Designing a minibinder for a Patescibacteria inorganic diphosphatase

The target is an inorganic diphosphatase from the Patescibacteria group.

Target sequence: MKAIIEIPKGDNRRRHIKYDKSGFIDLGLIKDTIPVNDGIMPVHYGFIPETLNEKEGDEVDVLILSDRKLNVGQEIEINPIALIRREDEDDKIVATDETRQSIKKWDDIMESEKILIKNFFSHHHKFLAIEDSDNAREYVENSQTVF

Starting binder sequence: SNLFLNTMRSVLEKKKGGPLDEEQQKKLDELNEKFDKMAAELGLTKEEEKKIIAQKEKKLSEEAVGADEAAFLLADDLIKAGALMLVKKKKEQQ

This is the structural model for those sequences.
């Protein structure tokens, strides 16, 4: 399945890609809302096109484990490996690209990276569960807005 | 609507750390007018309006760092996107 990069790994700027995909809104420094990791995005962060998270009113969010240098607005092929359930229902897909094929499940992720992801993405709201790749794929399928 | 106006003002004033100035209030009034026009065009029920307002309150509270131009552009885009996606999803379920 495909994802679009909103905030690349290592970036410190919070961005919102406009609904019509004509550009983005620069919202300022990540550290002003999430000070974890000095406000530096620990993984590639983006969304899955043609999906709807009904609680959030926007596309399903995804964390992408990749060794590639990726740019804002770049489209990438991904493989979901886990689903993060968050208490506010701003649930996150965890996925890999071709550079991280050995990672098949959450527990395959290096411990330091798991800790960093948890600390960064649970700063405002707690994780309730981390579900497997089958549940992640089903979540995306059930969120599709196009047939 | 007064719900949209009061909700968004509360979020923006919290982020600013004080009341909106005249220019900021004018931008908010314009945004509220756009919301009401779009809700009417899309035939949104009052319950659908409330749902969208709550979604955008949450997103604006999490994403905005002040009451600057970026915050108002974000609010405009989030309202438009949420409303259109809700109508699109309803049509696809028919």
């Amino acid at each position: 399945m495909k994802a679009i990069i909103e905030i690349p790994k290592g970036d410190n700027r919070r961005r919102h890609i406009k609904y019509d995909k004509s550009g983005f809104i620069d919202l300022g420094l990540i550290k002003d809302t999430i000070p974890v990791n000095d406000g530096i995005m620990p993984v590639h962060y983006g969304f899955i096109p043609e999906t709807l998270n009904e609680k959030e009113g926007d596309e399903v969010d995804v964390l992408i484990l990749s060794d590639r240098k990726l740019n804002v607005g770049q489209e990438i092929e991904i493989n979901p490996i886990a689903l993060i359930r968050r208490e506010d229902e701003d649930d996150k897909i965890v996925a890999t690209d071709e550079t991280r094929q050995s990672i098949k499940k959450w527990d395959d992720i290096m411990e330091s990276e798991k800790i960093l992801i948890k600390n960064f993405f649970s700063h405002h709201h707690k994780f309730l569960a981390i579900e497997d790749s089958d549940n992640a794929r089903e979540y995306v399928e059930n969120s599709q807005t196009v047939f | 609507s007064n719900l949209f106006l009061n909700t968004m003002r509360s979020v923006l004033e919290k982020k600013k750390g004080g009341p909106l100035d005249e220019e900021q209030q004018k931008k908010l009034d314009e945004l509220n007018e756009k919301f009401d026009k779009m809700a009417a065009e899309l035939g949104l029920t009052k319950e659908e309006e409330k749902k969208i307002i709550a979604q955008k309150e949450k997103k604006l509270s999490e994403e905005a760092v002040g009451a600057d131009e970026a915050a108002f552009l974000l609010a405009d885009d989030l309202i438009k996107a949420g409303a259109l996606m809700l109508v699109k999803k309803k049509k696809e379920q028919q």

All structures and binding outcomes here are computed predictions, and none has been measured.

1. The binder's Glu63, in helix 3, forms a salt bridge with the target's Arg14. In what direction, if any, would Glu63→His move binding? In neither, by prediction, so the starting design stays. Histidine gives up the salt bridge but makes a backbone hydrogen bond with Arg14 and touches the target's Leu27, apparently a fair exchange.

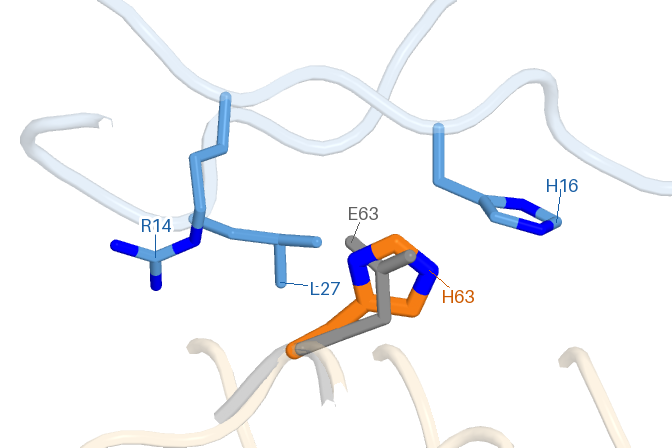
Glu63→His, with the old side chain in gray, the new one in orange and the target's Arg14, His16 and Leu27 in blue. The close-ups each come from a single predicted structure, whose polar contacts are dashed; a bond that most other predictions lack is treated as absent in the text.

2. Ala81, in the binder's helix 4, rests against the target's Tyr19. Would the Ala81→Asn variant outcompete the best design so far? Plausibly not; they look evenly matched in the model, and alanine stays. Asparagine keeps the Tyr19 contact and hydrogen-bonds to the backbone of the target's Gly57, which may only repay the cost of shedding water.

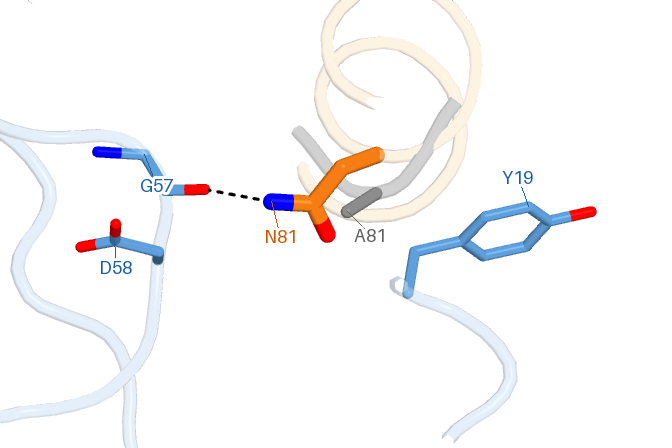
Ala81→Asn beside the target's Tyr19, Gly57 and Asp58.

3. The binder's Gln55, in helix 3, hydrogen-bonds to the backbone of the target's Glu54 and lies along its Lys55 and Glu56. Is there any binding benefit from Gln55→His? None. It is a large predicted liability and is dropped. The binder can no longer be placed reliably, so any explanation is a guess: a rigid ring may not reach the backbone as glutamine's flexible amide does.

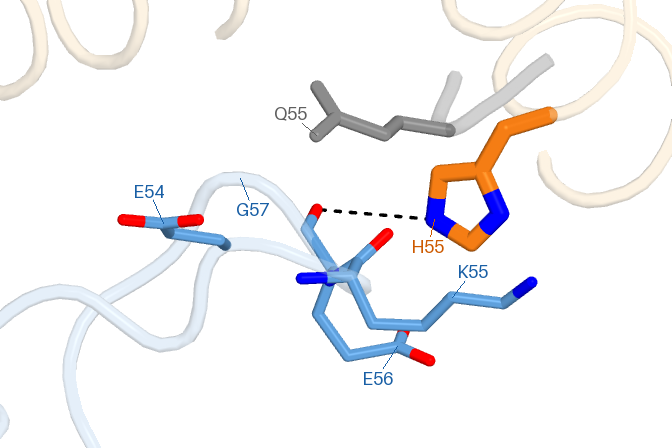
Gln55→His with the target's Glu54, Lys55, Glu56 and Gly57.

4. Leu84, in the binder's helix 4, leans on the target's Tyr19. What does Leu84→Glu do to binding? It severely impairs predicted binding, so leucine remains. No trustworthy arrangement of the complex emerges. Perhaps a carboxylate, which prefers water, is a poor replacement for a greasy side chain against an aromatic ring.

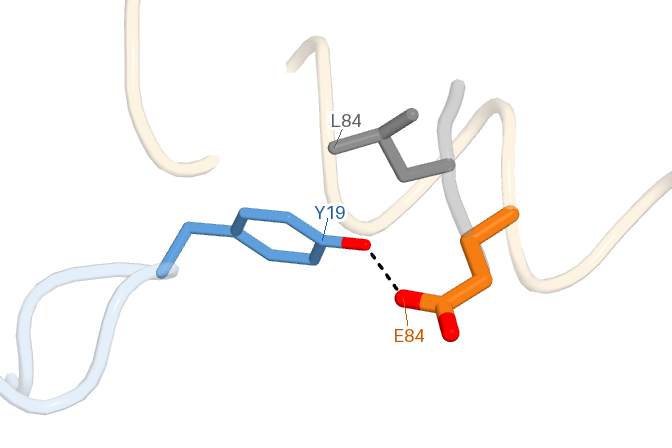
Leu84→Glu near the target's Tyr19.

5. The binder's Leu74, also in helix 4, touches the target's His16 and Leu27. What is the verdict on Leu74→Tyr? Beneficial, the model says, and this becomes the best design so far. Tyrosine keeps both partners and reaches the target's Ile25. The binder's Asp77 also meets Ile25, though it loses a hydrogen bond to His16. The broad ring probably covers this largely hydrophobic patch more fully.

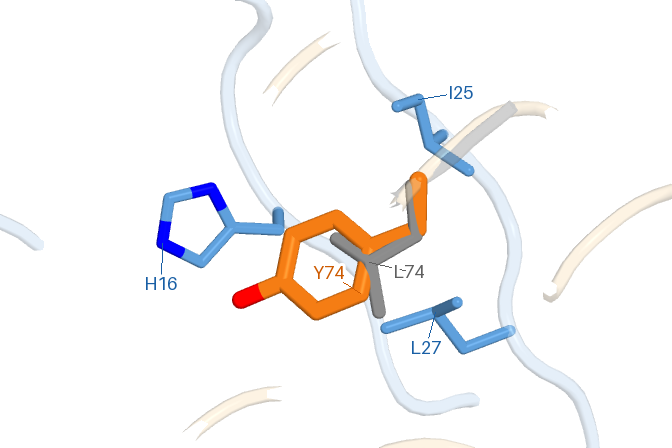
Leu74→Tyr with the target's His16, Ile25 and Leu27.

6. In this design the binder's Ala81 only grazes the target's Tyr19 and Gly57. Does Ala81→Arg weaken the interaction? No, the predicted interaction tightens, and the swap is kept. On the target, arginine lies against Tyr19 and Asp58, hydrogen-bonds to the Ile17 backbone and forms a salt bridge with Glu59. Its reach and charge seem to supply what asparagine could not, despite the target's positive Lys21 nearby.

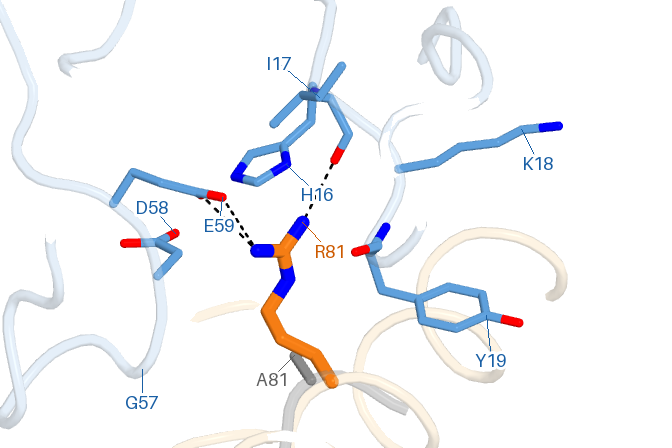
Ala81→Arg among the target's His16, Ile17, Lys18, Tyr19, Gly57, Asp58 and Glu59.

7. Lys58, in the binder's helix 3, makes salt bridges with the target's Glu56 and Asp88. Which way, if either, would Lys58→Phe move binding? Sharply downward in the prediction, so lysine stays. The ring merely brushes Asp88, and the salt bridges are gone. An uncharged aromatic likely has little to offer this acidic surface.

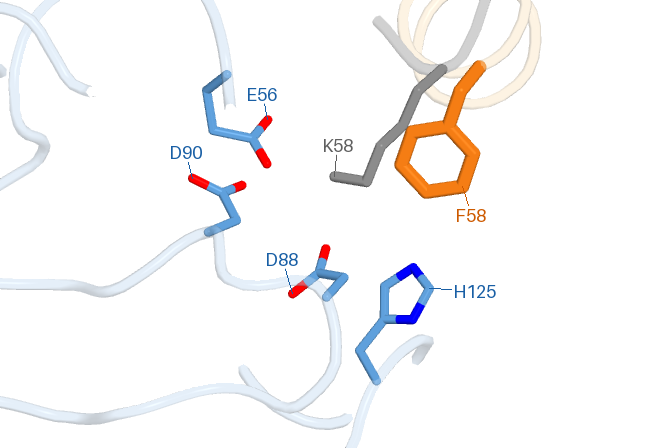
Lys58→Phe facing the target's Glu56, Asp88, Asp90 and His125.

8. Next door, the binder's Lys59 pairs with the target's Glu56 and Asp58. Would the Lys59→Glu variant outcompete the best design so far? No, it is expected to lose by a wide margin and is set aside. The model finds no dependable way to seat the binder. Reversing the charge presumably turns attraction to these carboxylates into repulsion.

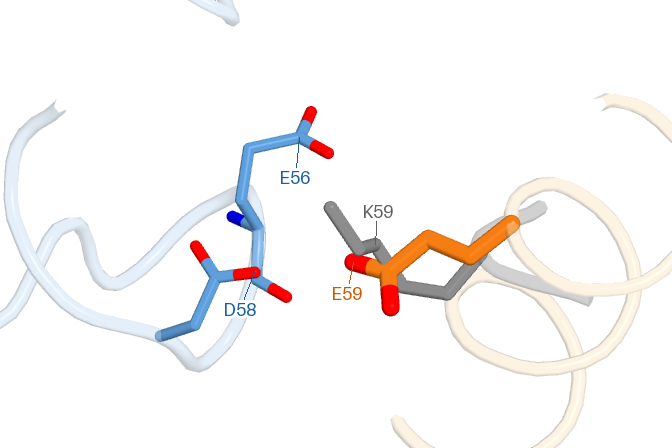
Lys59→Glu with the target's Glu56 and Asp58.

9. Lys88, late in the binder's helix 4, hydrogen-bonds to the target's Thr145 and touches both it and Phe147. Does Lys88→Ile bring any binding benefit? Yes, a predicted benefit, and it is carried forward. Isoleucine loses the hydrogen bond but holds both neighbors, while the binder's Leu84 gains contact with Phe147. This end of the target may prefer a compact hydrophobic partner to a flexible, charged one.

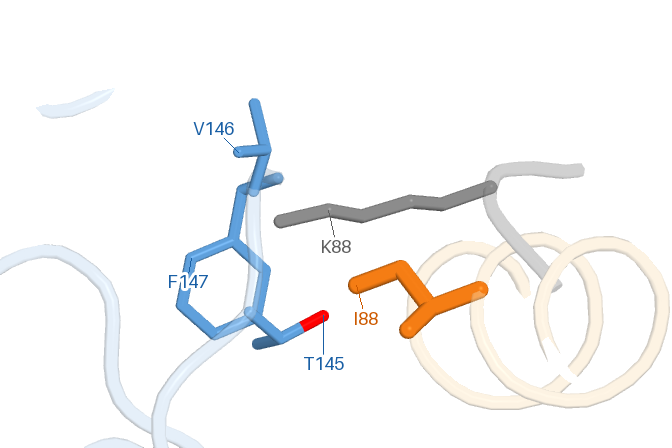
Lys88→Ile beside the target's Thr145, Val146 and Phe147.

10. The binder's Leu73, in helix 4, now scarcely reaches the target's Ile25. What does Leu73→Glu do to binding? It leaves computed binding about the same and is not adopted. Glutamate touches Ile25 and forms a salt bridge with the target's Lys18. If this spot lies at the watery rim of the interface, such a pairing may be worth little.

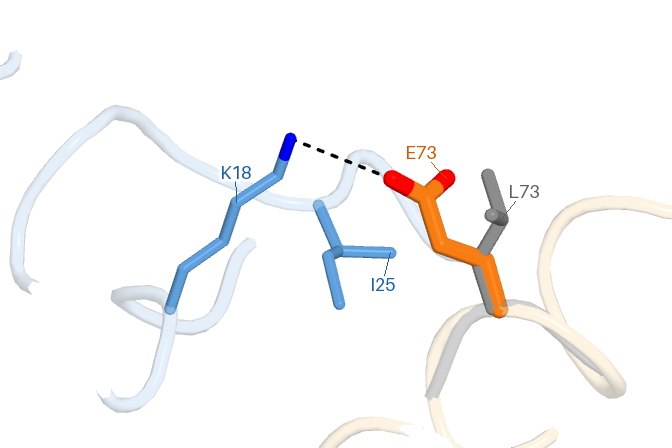
Leu73→Glu with the target's Lys18 and Ile25.

11. The binder's Tyr74 covers the target's His16, Ile25 and Leu27, while the binder's Asp77 touches the target's Lys18, Tyr19 and Ile25 and hydrogen-bonds to the Tyr19 backbone. What is the verdict on Tyr74→His/Asp77→Met? Strongly detrimental, by prediction, and both swaps are discarded. Histidine retains only Leu27, and methionine meets His16 and Ile25 but lacks the backbone bond. Either loss could matter, and this step cannot separate them.

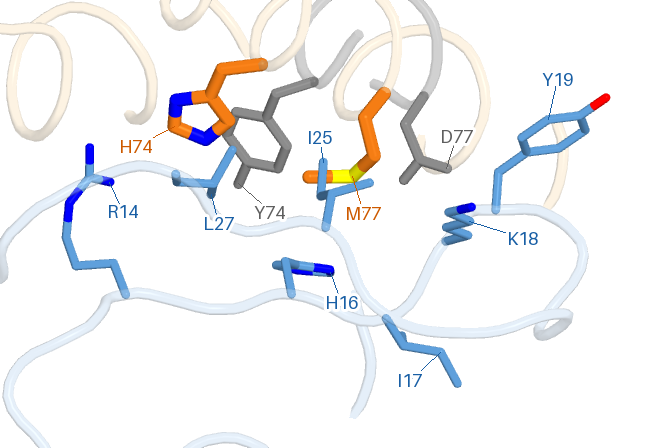
Tyr74→His/Asp77→Met with the target's Arg14, His16, Ile17, Lys18, Tyr19, Ile25 and Leu27.

12. Return to the binder's Leu73 and its faint contact with the target's Ile25. Does Leu73→Tyr weaken the interaction? Yes, the modelled interaction weakens, so leucine is retained. Tyrosine hydrogen-bonds to the target's Lys18 and lies against both it and Ile25, so the contacts do not explain the decline. As with glutamate here, touching more of the target is no guarantee of a gain.

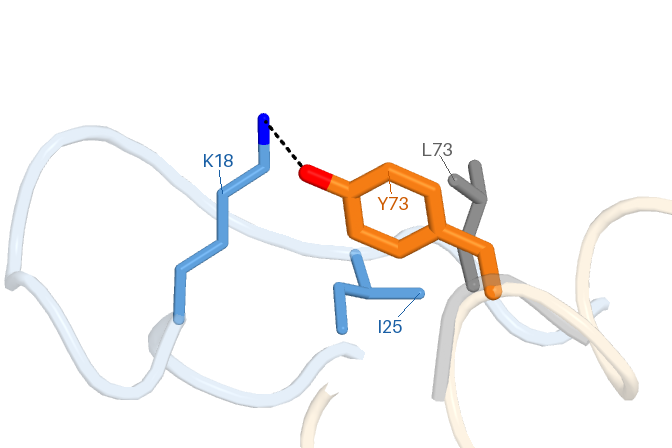
Leu73→Tyr next to the target's Lys18 and Ile25.

13. The binder's Glu63 still has its salt bridge to the target's Arg14. In what direction, if any, would Glu63→Asn shift binding? Predicted binding stays put, and so does the design. Asparagine touches Arg14 and hydrogen-bonds to it. Together with the histidine result, this suggests that a neutral polar residue serves about as well as a negative one.

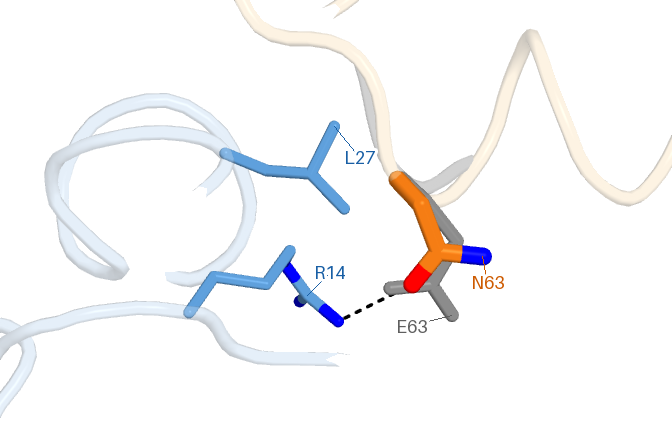
Glu63→Asn with the target's Arg14 and Leu27.

14. Glu92, near the end of the binder's helix 4, sits close to the like charge of the target's Glu54. Would the Glu92→Ile variant outcompete the best design so far? Plausibly not; the model has them about level, and glutamate stays. Isoleucine removes the charge and meets the target's Phe147, but the binder's Leu84 and Ile88 lose that ring, so the changes may cancel.

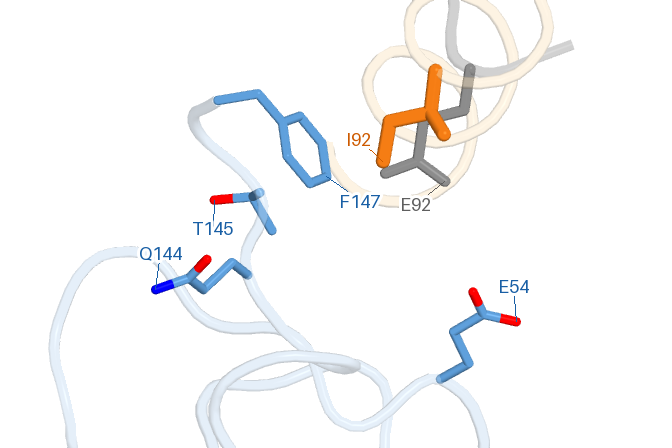
Glu92→Ile near the target's Glu54, Gln144, Thr145 and Phe147.

15. In the binder's helix 4, Lys80 rests on the target's Tyr19, and Ile88 on the target's Thr145 and Phe147. Is there any binding benefit from Lys80→Tyr/Ile88→Leu? None. The pair is a major predicted liability and is rejected. The new tyrosine still touches Tyr19, but the target's Phe147 slips away from both Leu88 and Leu84 of the binder. That may contribute, though neither swap can be blamed alone.

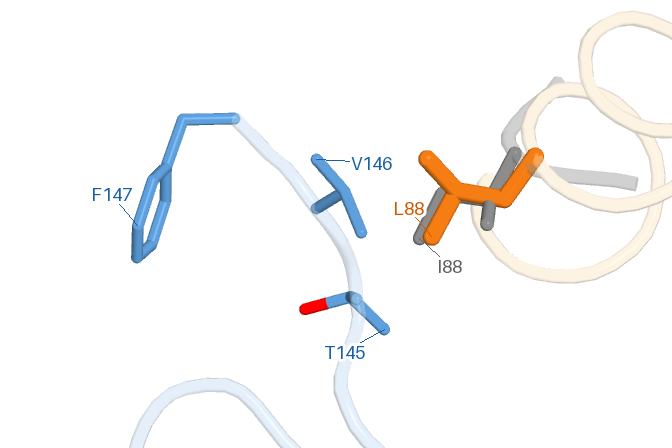
Ile88→Leu with the target's Thr145, Val146 and Phe147.

16. The binder's Arg81 hydrogen-bonds to the backbone of the target's Ile17 and Lys18, touches its Tyr19 and Asp58, and pairs with its Glu59. What does Arg81→Gln do to binding? It impairs predicted binding, and arginine is kept. Glutamine only skims the target's Tyr19, Gly57, Asp58 and Glu59. Like alanine and asparagine, it appears to lack the length and charge this pocket rewards.

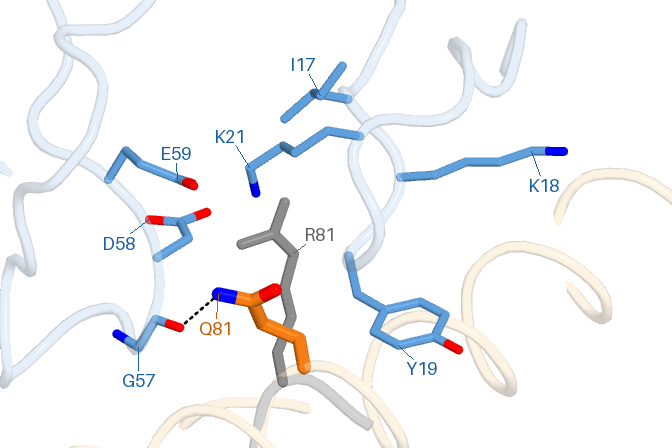
Arg81→Gln among the target's Ile17, Lys18, Tyr19, Lys21, Gly57, Asp58 and Glu59.

17. The binder's Lys80 lies against the target's Tyr19. What is the verdict on Lys80→Trp? Highly detrimental in the model, so lysine remains. Tryptophan still touches Tyr19, while the binder's Leu84 and Ile88 lose the target's Phe147. A bulky ring may nudge the helix out of place. That casts suspicion on the tyrosine in step 15 without settling the matter.

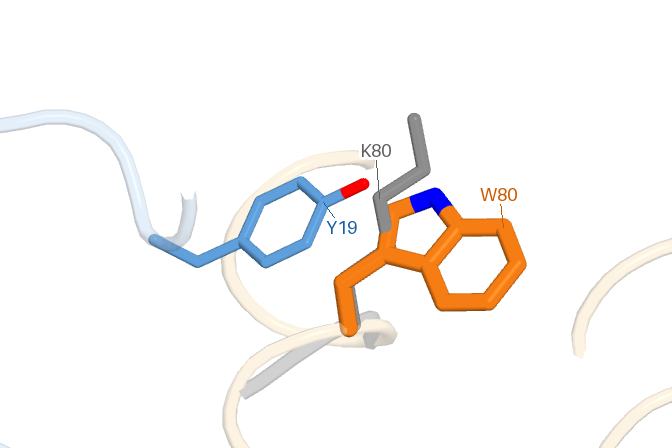
Lys80→Trp beside the target's Tyr19.

18. In helix 4, the binder's Lys89 forms a salt bridge with the target's Glu54, and the binder's Glu92 sits near that same negative charge. Does Lys89→Leu/Glu92→Gln weaken the interaction? No, it is predicted to tighten, and both swaps are kept. Leucine lies against the target's Leu52 and Glu54. Glutamine hydrogen-bonds to the backbone of the target's Gln144 and takes over its Phe147 from the binder's Leu84 and Ile88. Hydrophobic contact and the new bond may outweigh the lost salt bridge, but the credit cannot be divided.

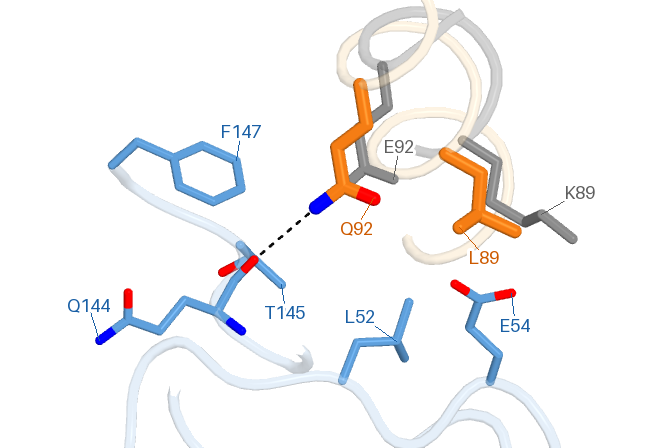
Lys89→Leu/Glu92→Gln with the target's Leu52, Glu54, Gln144, Thr145 and Phe147.

The best design overall carries Leu74→Tyr/Ala81→Arg/Lys88→Ile/Lys89→Leu/Glu92→Gln. It is predicted to bind far better than the starting design, with a confidently modelled interface.

Final binder sequence: SNLFLNTMRSVLEKKKGGPLDEEQQKKLDELNEKFDKMAAELGLTKEEEKKIIAQKEKKLSEEAVGADEAAFLYADDLIKRGALMLVILKKQQQ

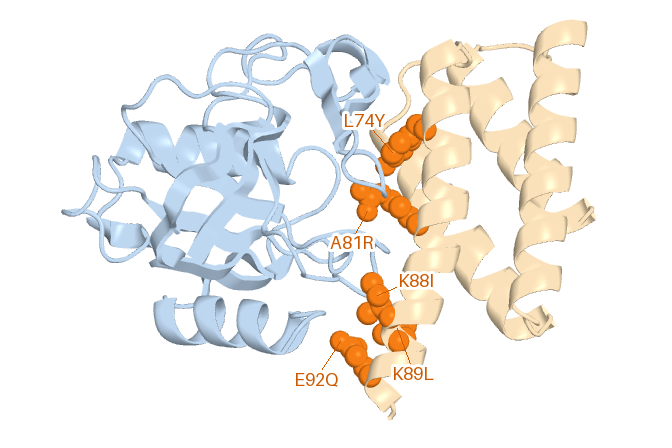
The whole final complex, with the target in pale blue, the binder in pale orange and the side chains that differ from the start as orange spheres.

What does this target want from a binder? In the binder's helix 3, the predictions favor positive side chains at 58 and 59, facing the target's acidic Glu56, Asp58 and Asp88, and glutamine at 55 to bond with the neighboring backbone.

In helix 4, they favor a broad aromatic at 74 over the target's His16, Ile25 and Leu27, with Asp77 retained alongside, and a long, positive arginine at 81 to reach the target's backbone and Glu59. Farther along, they favor leucine at 84, isoleucine at 88 against the target's Thr145, and Leu89 with Gln92 as a pair facing the target's Leu52, Gln144 and Phe147.

Binder position 63 tolerates the polar alternatives tried, and 73 gains nothing from added contacts. The predictions argue against removing or reversing the positive charges at 58, 59 and 81, against a negative charge at 84, and against histidine at 55, tyrosine at 73 or tryptophan at 80.